Target, an acyltransferase from Aliarcobacter butzleri (possibly one domain of it): MLNKLNRKNGVNIKPGFYCVVGANISCGNNVNLNDTKIIDYGKVIIGDNVKFSGDNLILTSNHDIKDFNIVNIENVEIESNVWITYRCIILPGVKIGENSIIGAGSVVTKNIPANVIAAGNPCRVIKEIEK
Starting design, an antibody Fv made of a VH and a VL chain: VH: EVQLQESGPSLVKPSQTLSLTCSVTGDSVSKQRWSWIRKFPGNKLEYMGYIKSDGETFYHPSLKSRISITRDTSKNQHYLQLSSVTTEDTATYYCANTNLNYWGEGTLVTVSA VL: DIVLTQSPATLSVTPGDSVSLSCRASQSVGDLLHWYQQKSHESPRLLIKYADRRASGIPSRFSGSGSGTDFTLSINSVETEDFGMYFCQQLNSLPYTFGGGTKLEIK

A model of the two together, with the target as the first chain:
């Protein structure tokens, strides 16, 4: 499984990890993917020191609302030092800024800026982190 | 709270390097991402770039060949250098914190022969 | 780059009037849109964060609304200290970009 990924050192997975392609996932150093499910028809770009705590889902595709035979592909980017906690869903086209924390049960529909704690459905900034 | 103060020369000749200092109090320069923004005559604001807590930088693509943002943690300062300036670089230069909610007072830099 | 278009460019009002300033993005920025006030010879002052949240110390006469591509800054009962420039700024995509500004001036 890990050999399919475009990764640097210290990338870990646990039982339950799943990806569709694998080659579309790139990771920096020291990434804990845990049991994350990654539907990587589009690219999923993960920086250094990113942590997933469990039961997370990353999507990179949607069907077009007006024509179900059209599949729209959008990349996902997760910058360095991000912590995705539990049972989060990250939608296609989302960029999560460095050092941010995504609270449990969040549905991330839009970009999240750097240095924040964000949560909810839809996920919104709760507070700024001063680090 | 966080306070920022820009300093440097107010007049720079064309083709020279513009060098500015941002002094930070109330926080450590190594704890946040620190930004530079400039305001041109005519009230146009341009985000120039940042330096991250780990020392890595982002630069506006139009400036990438000419800009350098660095820091000195022992002095709690970060710096802007913009090389090969022209009169089009005349602007008020601001430093700001990560979320752009704390700005320095700004310093006007005029590029003139 | 995401282009932010502010309108009107200039808004002339009498103190006590209520006004709305528009900011439109060339593509969606979600709720990642800030509003700043800048008076003559001052640095920008953050008024509204994340489209609709007043920054600390900002009077309740200022409010923000919108999401996606269309955003509004509202000032209920303009006071004399409110005249100056107003800018929107997106933080959705690098490079971050600013609108061209709206000048609020006394009629």
């Amino acid at each position: 499984m890990l050999n399919k990924l475009n990764r640097k050192n210290g990338v870990n997975i646990k039982p339950g990890f799943y990806c569709v392609v694998g080659a579309n996932i790139s990771c920096g150093n020291n990434v804990n993917l845990n049991d994350t499910k990654i539907i990587d028809y589009g690219k999923v770009i993960i920086g250094d020191n990113v942590k997933f705590s469990g039961d997370n889902l990353i999507l990179t595709s949607n069907h077009d609302i007006k024509d179900f035979n059209i599949v729209n592909i959008e990349n996902v980017e997760i910058e360095s030092n991000v912590w995705i906690t539990y049972r989060c869903i990250i939608l296609p086209g989302v960029k999560i800024g460095e050092n941010s924390i995504i609270g449990a049960g969040s549905v991330v529909t839009k970009n999240i800026p750097a240095n924040v704690i964000a949560a909810g459905n839809p996920c919104r900034v709760i507070k700024e982190i001063e680090k | 709270e966080v306070q920022l103060q820009e300093s440097g020369p107010s007049l720079v000749k064309p083709s020279q390097t513009l060098s500015l200092t941002c002094s930070v109090t109330g926080d450590s320069v190594s704890k946040q991402r620190w930004s530079w923004i400039r305001k041109f005559p005519g009230n146009k604001l341009e985000y120039m770039g940042y330096i991250k807590s780990d020392g890595e930088t982002f630069y506006h693509p139009s400036l990438k060949s000419r800009i350098s943002i660095t820091r000195d943690t022992s002095k709690n300062q970060h710096y802007l250098q913009l090389s090969s300036v022209t009169t089009e670089d005349t602007a008020t230069y601001y430093c700001a914190n990560t979320n752009l909610n704390y700005w320095g007072e700004g310093t006007l830099v005029t590029v003139s022969a | 780059d995401i282009v932010l278009t502010q309108s009107p460019a200039t808004l002339s009002v009498t103190p006590g009037d209520s006004v709305s300033l528009s900011c439109r993005a060339s593509q969606s920025v979600g709720d990642l849109l800030h509003w700043y006030q800048q008076k003559s010879h001052e640095s920008p002052r953050l008024l509204i964060k994340y489209a609709d949240r007043r920054a600390s110390g900002i009077p309740s006469r200022f409010s923000g609304s919108g999401s996606g591509t269309d955003f509004t800054l509202s000032i209920n009962s303009v006071e004399t200290e409110d005249f100056g420039m107003y800018f929107c700024q997106q933080l959705n995509s690098l490079p971050y970009t600013f609108g061209g500004g709206t000048k609020l001036e006394i009629k």

Acyltransferases move acyl groups from one molecule to another. Residues are numbered sequentially along each chain shown, so the antibody numbers follow no standard antibody scheme. Structures and outcomes here are all computed, not measured: a structure prediction model scored each interface, and every effect on binding is read from that score.

The site combines loops with a short stretch of strand. Its loops supply Glu79, Lys95, Glu98, Asn99, Lys110, Asn111, Pro113, Ala114, Asn115, Glu130 and Lys131, and its strands supply Val116, Arg124, Val125 and Glu128. Acidic and basic side chains therefore sit close together, with a small apolar patch around Pro113 and Val125.

In the starting model, Arg33 and Lys52 of VH form salt bridges with the target's Glu98, while VH Asn99 packs against Glu128. On the VL side, Asp31 and Asp52 pair with Arg124, and Lys49 pairs with Glu128. VL Leu32 rests on Asn111 and Pro113, Leu91 touches Pro113, and Asn92 hydrogen-bonds to Asn111. VL Tyr50 packs on Val125 and hydrogen-bonds to Glu128. Beside it, VL Arg53 hydrogen-bonds to the backbone of Val125 but lies near the like-charged Arg124.

## VL Tyr50Phe

This mutation, in the second VL binding loop (CDR-L2), removes a single hydroxyl group. The design ranked far worse than the starting design, which stayed the best so far. Tyr50 had packed on the target's Val125 and hydrogen-bonded to Glu128. With Phe50 the model settled on no reliable arrangement, so no new contacts can be read. Phe keeps the ring but cannot make the hydrogen bond, which probably accounts for at least part of the loss.

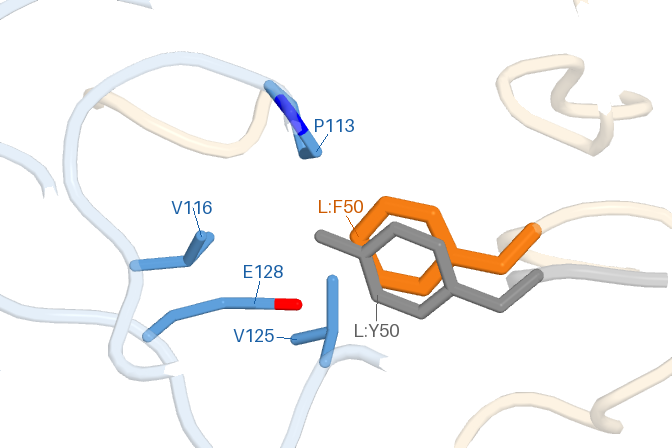
VL Tyr50Phe, with the old side chain in gray, the new one in orange and the target's Pro113, Val116, Val125 and Glu128 in blue. Each close-up shows one of several predicted models, with close polar atoms joined by dashes; the discussion ignores those that don't recur across predictions.

## VL Ser28Thr and Leu94Ile

Two mild mutations came together here, Ser28Thr in CDR-L1 and Leu94Ile in CDR-L3. By the score, the pair made next to no difference, and the starting design was kept. Ser28 had only brushed the target's Lys110, and Thr28 held no steady contact. Residue 94 grazed Lys95 both before and after. Swapping one apolar side chain for another of the same size probably gave Lys95 nothing new to hold.

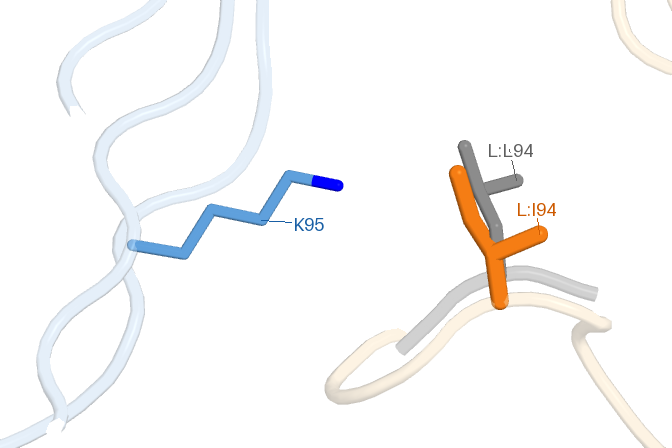
VL Leu94Ile beside the target's Lys95.

## VL Tyr50Arg

Position 50 of VL changed again, this time from an aromatic residue to a long, positively charged one. The design is predicted to bind far worse, so the starting design remained the best so far. Tyr50's packing on Val125 and its hydrogen bond to Glu128 could not be traced in the new model, which again gave no dependable pose. Arg could in principle pair with Glu128, but it lacks the aromatic ring and brings positive charge towards Arg124. Like Phe, it does not offer Tyr's combination of ring and hydroxyl, a likely reason for the drop.

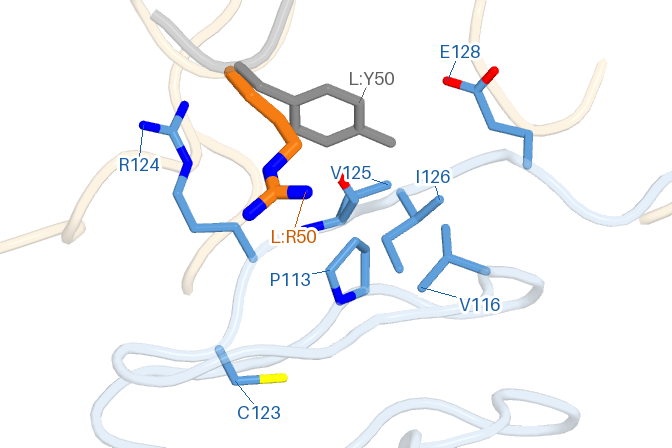
VL Tyr50Arg laid onto the earlier design's pose, with the target's Pro113, Val116, Cys123, Arg124, Val125, Ile126 and Glu128.

## VL Leu94Asp

Here the CDR-L3 residue near Lys95 went from apolar to negatively charged. The design is expected to be a much stronger binder than the starting design, and it became the best so far. Leu94 had made only slight contact with the target's Lys95, whereas Asp94 forms a salt bridge with it. Opposite charges probably explain much of the gain, since Ile at this position, tested alongside Ser28Thr, changed almost nothing. In VH, Ser53 also gained a hydrogen bond to Asn99, while Asp54 came near the like-charged Glu98.

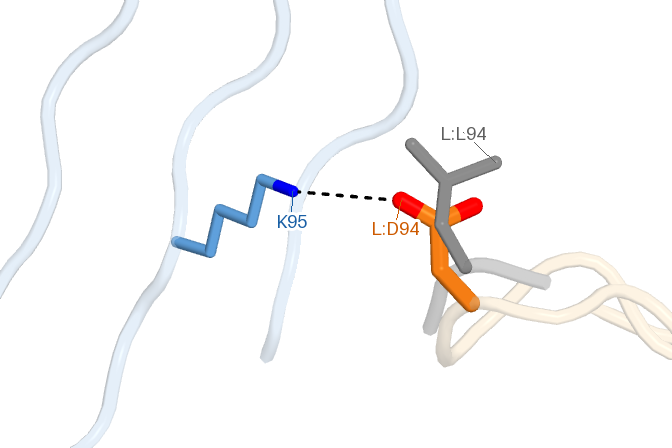
VL Leu94Asp and the target's Lys95.

## VH Thr98Lys and VL Asp31Asn

This design joined a mutation in CDR-H3, Thr98Lys, to one in CDR-L1, Asp31Asn. Together they are predicted to diminish binding severely, and the Asp94 design was retained. Thr98 had lightly touched the target's Ala114 and Asn115, and Asp31 had formed a salt bridge with Arg124. Neither new residue could be placed with confidence. Asn carries no charge to pair with Arg124, which may have contributed, but the two mutations were not tested apart and the blame cannot be divided.

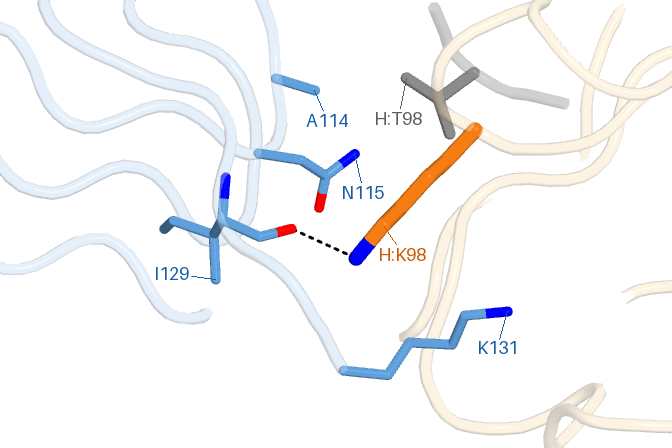
VH Thr98Lys, shown with the target's Ala114, Asn115, Ile129 and Lys131.

## VL Lys49Ile

Lys49 lies in the VL framework, just before CDR-L2, and this mutation made it apolar. The result was inferior by the score, and the best so far did not change. Lys49 had packed on the target's Glu128 and formed a salt bridge with it; Ile49 scarcely reached that residue. Losing a positive charge opposite an acidic one is the likely cost. A new hydrogen bond from VH Asn99 to Glu128 and new packing of VL Tyr50 on Pro113 did not make up for it.

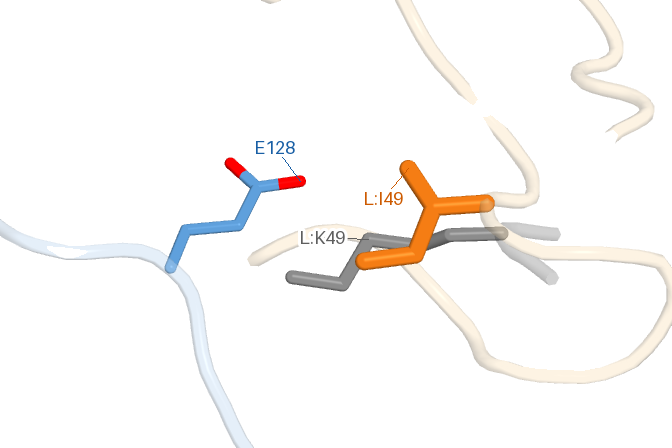
VL Lys49Ile near the target's Glu128.

## VH Asn101Met

In CDR-H3, a polar residue with no steady target contact gave way to a longer, apolar one. This design ranked better than the Asp94 design and replaced it as the best so far. Met101 packs on the target's Glu128, probably because its longer side chain offers more surface. The neighbors shifted too. VH Thr98 now packed on Ala114, and VH Asn99 exchanged its packing on Glu128 for a hydrogen bond to the backbone of Ala114. The backbone of VL Tyr50 also hydrogen-bonded to Arg124.

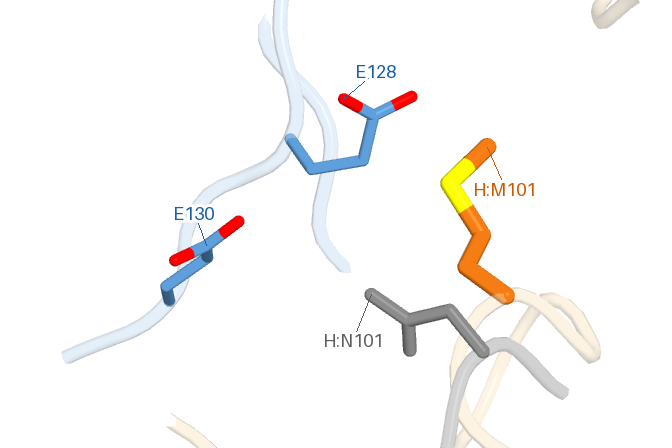
VH Asn101Met with the target's Glu128 and Glu130.

## VL Leu32Lys

This mutation put a positive charge in CDR-L1 where an apolar side chain had been. Binding is predicted to be far weaker, so the Met101 design was kept. Leu32 had rested on the target's Asn111 and Pro113. No confident placement emerged for Lys32, leaving its contacts unknown. A charged side chain is probably a poor substitute for Leu against Pro113, and Lys110 close by would not welcome more positive charge.

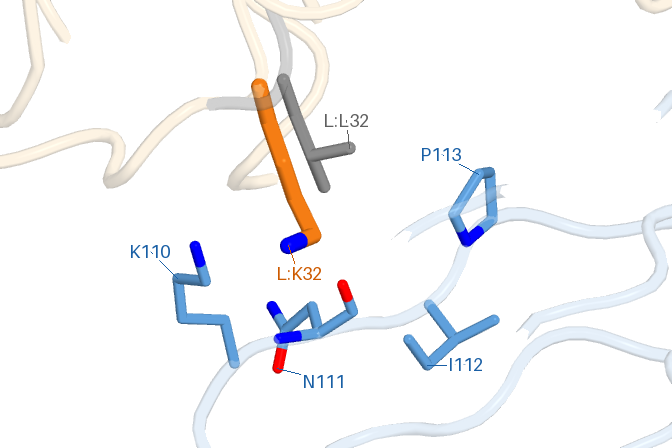
VL Leu32Lys laid onto the earlier design's pose, with the target's Lys110, Asn111, Ile112 and Pro113.

## VH Lys31Ser

A long, charged residue in CDR-H1 became a small, neutral one. The score hardly moved, and the Met101 design stayed in front. Lys31 had met the target's Asn115 through a backbone hydrogen bond. In the new model that bond was absent, Ser31 packed on Lys131, and VH Thr98 no longer packed on Asn115. Since the Lys side chain itself had no recorded contact, its removal probably cost little.

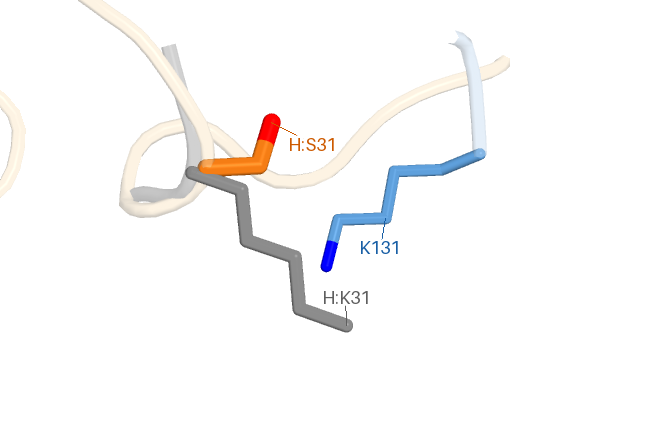
VH Lys31Ser and the target's Lys131.

## VH Lys31Ser and VL Gly30Asn

The same VH mutation returned, now paired with Gly30Asn in CDR-L1. The design came out level with the best so far and was not carried forward. This time Ser31 kept the backbone hydrogen bond to the target's Asn115. Asn30 packed on Lys110, which Gly30 had merely skimmed, presumably because it has a side chain to offer. Against that, the Tyr50 backbone hydrogen bond to Arg124 disappeared, and VH Asp54 came near the like-charged Asp48.

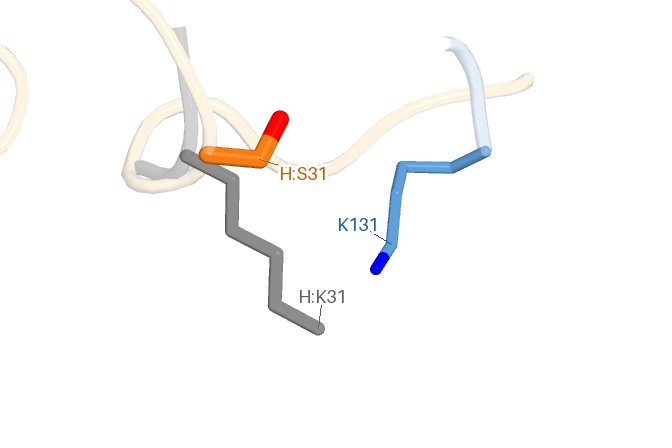
VH Lys31Ser in the paired design, with the target's Lys131.

## VH Thr98Val

This CDR-H3 mutation swapped a hydroxyl for a methyl group at nearly constant size. It had no appreciable effect on the ranking, and the Met101 design remained the best so far. Both Thr98 and Val98 packed on the target's Ala114 and Asn115. The similar shape probably preserved the contact, which suggests the hydroxyl matters little here.

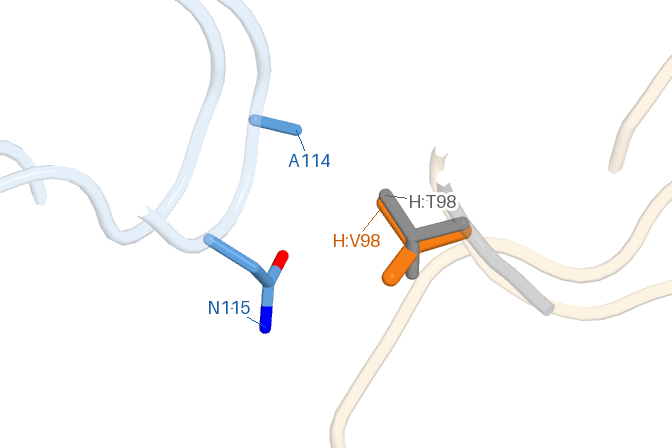
VH Thr98Val against the target's Ala114 and Asn115.

## VH Asp27Gly and VL Leu32His

One mutation fell in CDR-H1, Asp27Gly, and the other in CDR-L1, Leu32His. The pair is predicted to bind far worse than the Met101 design, which was kept. Asp27 had only a glancing contact with the target's Glu130, and Gly27 had none. His32 still packed on Asn111 and Pro113 and even added a hydrogen bond to the backbone of Asn111. VH Gln32 and Tyr102 gained contacts with Glu130, while the Tyr50 backbone hydrogen bond to Arg124 was lost. These contacts do not explain so large a fall, and the two mutations cannot be separated.

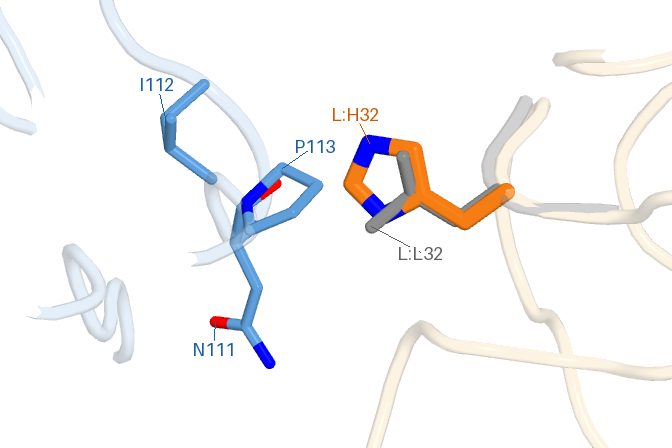
VL Leu32His with the target's Asn111, Ile112 and Pro113.

## VL Asn92Leu

A polar CDR-L3 residue became apolar. The two designs were practically tied, so the Met101 design held its place. The backbone of residue 92 hydrogen-bonded to the target's Asn111 in both, a contact that does not depend on the side chain and may explain the tolerance. Leu92 also packed on Lys110, and VL Arg53 gained a hydrogen bond to the backbone of Ile126. In exchange, Leu32 stopped packing on Asn111 and the Tyr50 backbone hydrogen bond to Arg124 was lost.

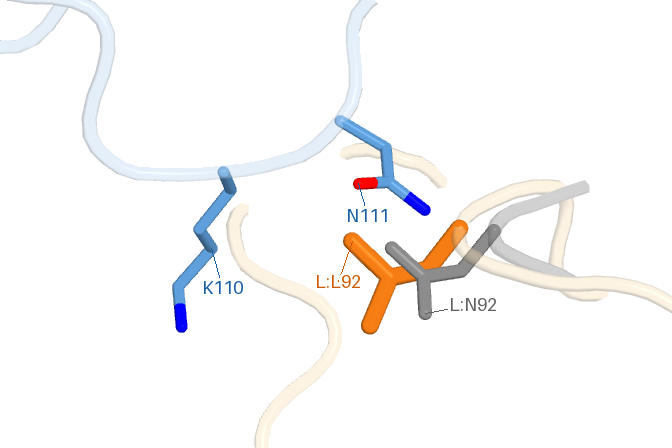
VL Asn92Leu beside the target's Lys110 and Asn111.

## VL Arg53Gln and Arg54Leu

Two neighboring positive charges in CDR-L2 were removed together. The double mutation is predicted to boost binding over the Met101 design, and it became the new best. Gln53 kept the hydrogen bond to the backbone of the target's Val125 without placing a positive charge near Arg124, a plausible source of the gain. Residue 54 had no steady contact before or after, though its share was not tested alone. Tyr50 added packing on Pro113 and Glu128, and VH Asn99 hydrogen-bonded to Glu128, while the Lys49 salt bridge to Glu128 was lost.

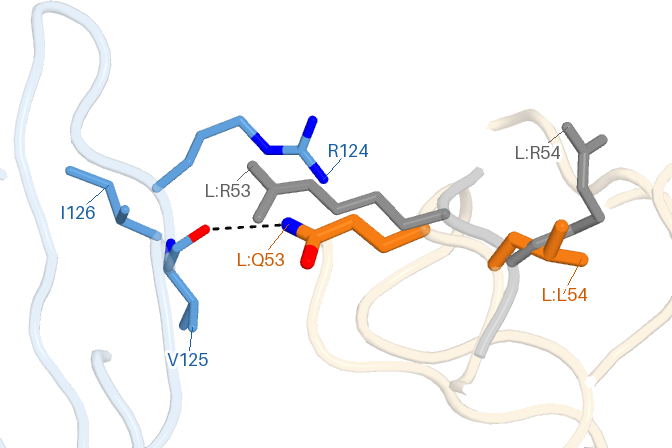
VL Arg53Gln and Arg54Leu with the target's Arg124, Val125 and Ile126.

## The final design

That last design is the overall best, and it ranks far better than the starting design. It carries Asn101Met in VH and Arg53Gln, Arg54Leu and Leu94Asp in VL.

Final design, VH and VL: VH: EVQLQESGPSLVKPSQTLSLTCSVTGDSVSKQRWSWIRKFPGNKLEYMGYIKSDGETFYHPSLKSRISITRDTSKNQHYLQLSSVTTEDTATYYCANTNLMYWGEGTLVTVSA VL: DIVLTQSPATLSVTPGDSVSLSCRASQSVGDLLHWYQQKSHESPRLLIKYADQLASGIPSRFSGSGSGTDFTLSINSVETEDFGMYFCQQLNSDPYTFGGGTKLEIK

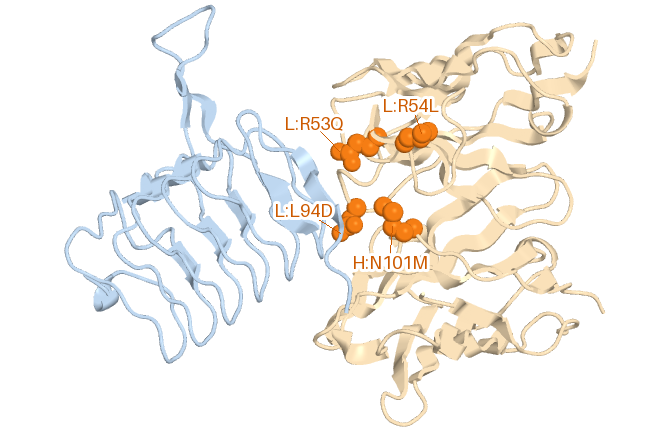
The whole final complex, with the target in pale blue, the binder in pale orange and the side chains that differ from the start as orange spheres.

## What this target wants from a binder

The predictions favor matching charge to charge. Opposite Lys95, an acidic residue at VL 94 is preferred to an apolar one. Arg124 is met by Asp31 and Asp52 of VL, and VL 53 seems better neutral but still able to hydrogen-bond. On the acidic side, VH Arg33 and Lys52 reach Glu79 and Glu98 in the final model. VL Lys49 helped in an earlier design, but its salt bridge is missing from the final one, so its present value is uncertain.

VL 50 calls for Tyr, with both ring and hydroxyl, since neither Phe nor Arg was tolerated. VL 32 favors apolar Leu against Asn111 and Pro113; Lys fared badly, and His did too, though only alongside another mutation. At VH 101, a long apolar side chain that can cover Glu128 is favored over Asn. VH 98 accepts Thr or Val equally, while Lys there remains in doubt because it was tested only with Asp31Asn. VH 31 and VL 92 look permissive.

What to avoid, on these predictions, is positive charge beside Arg124 or Lys110, and any change that costs VL Tyr50 its ring or its hydroxyl.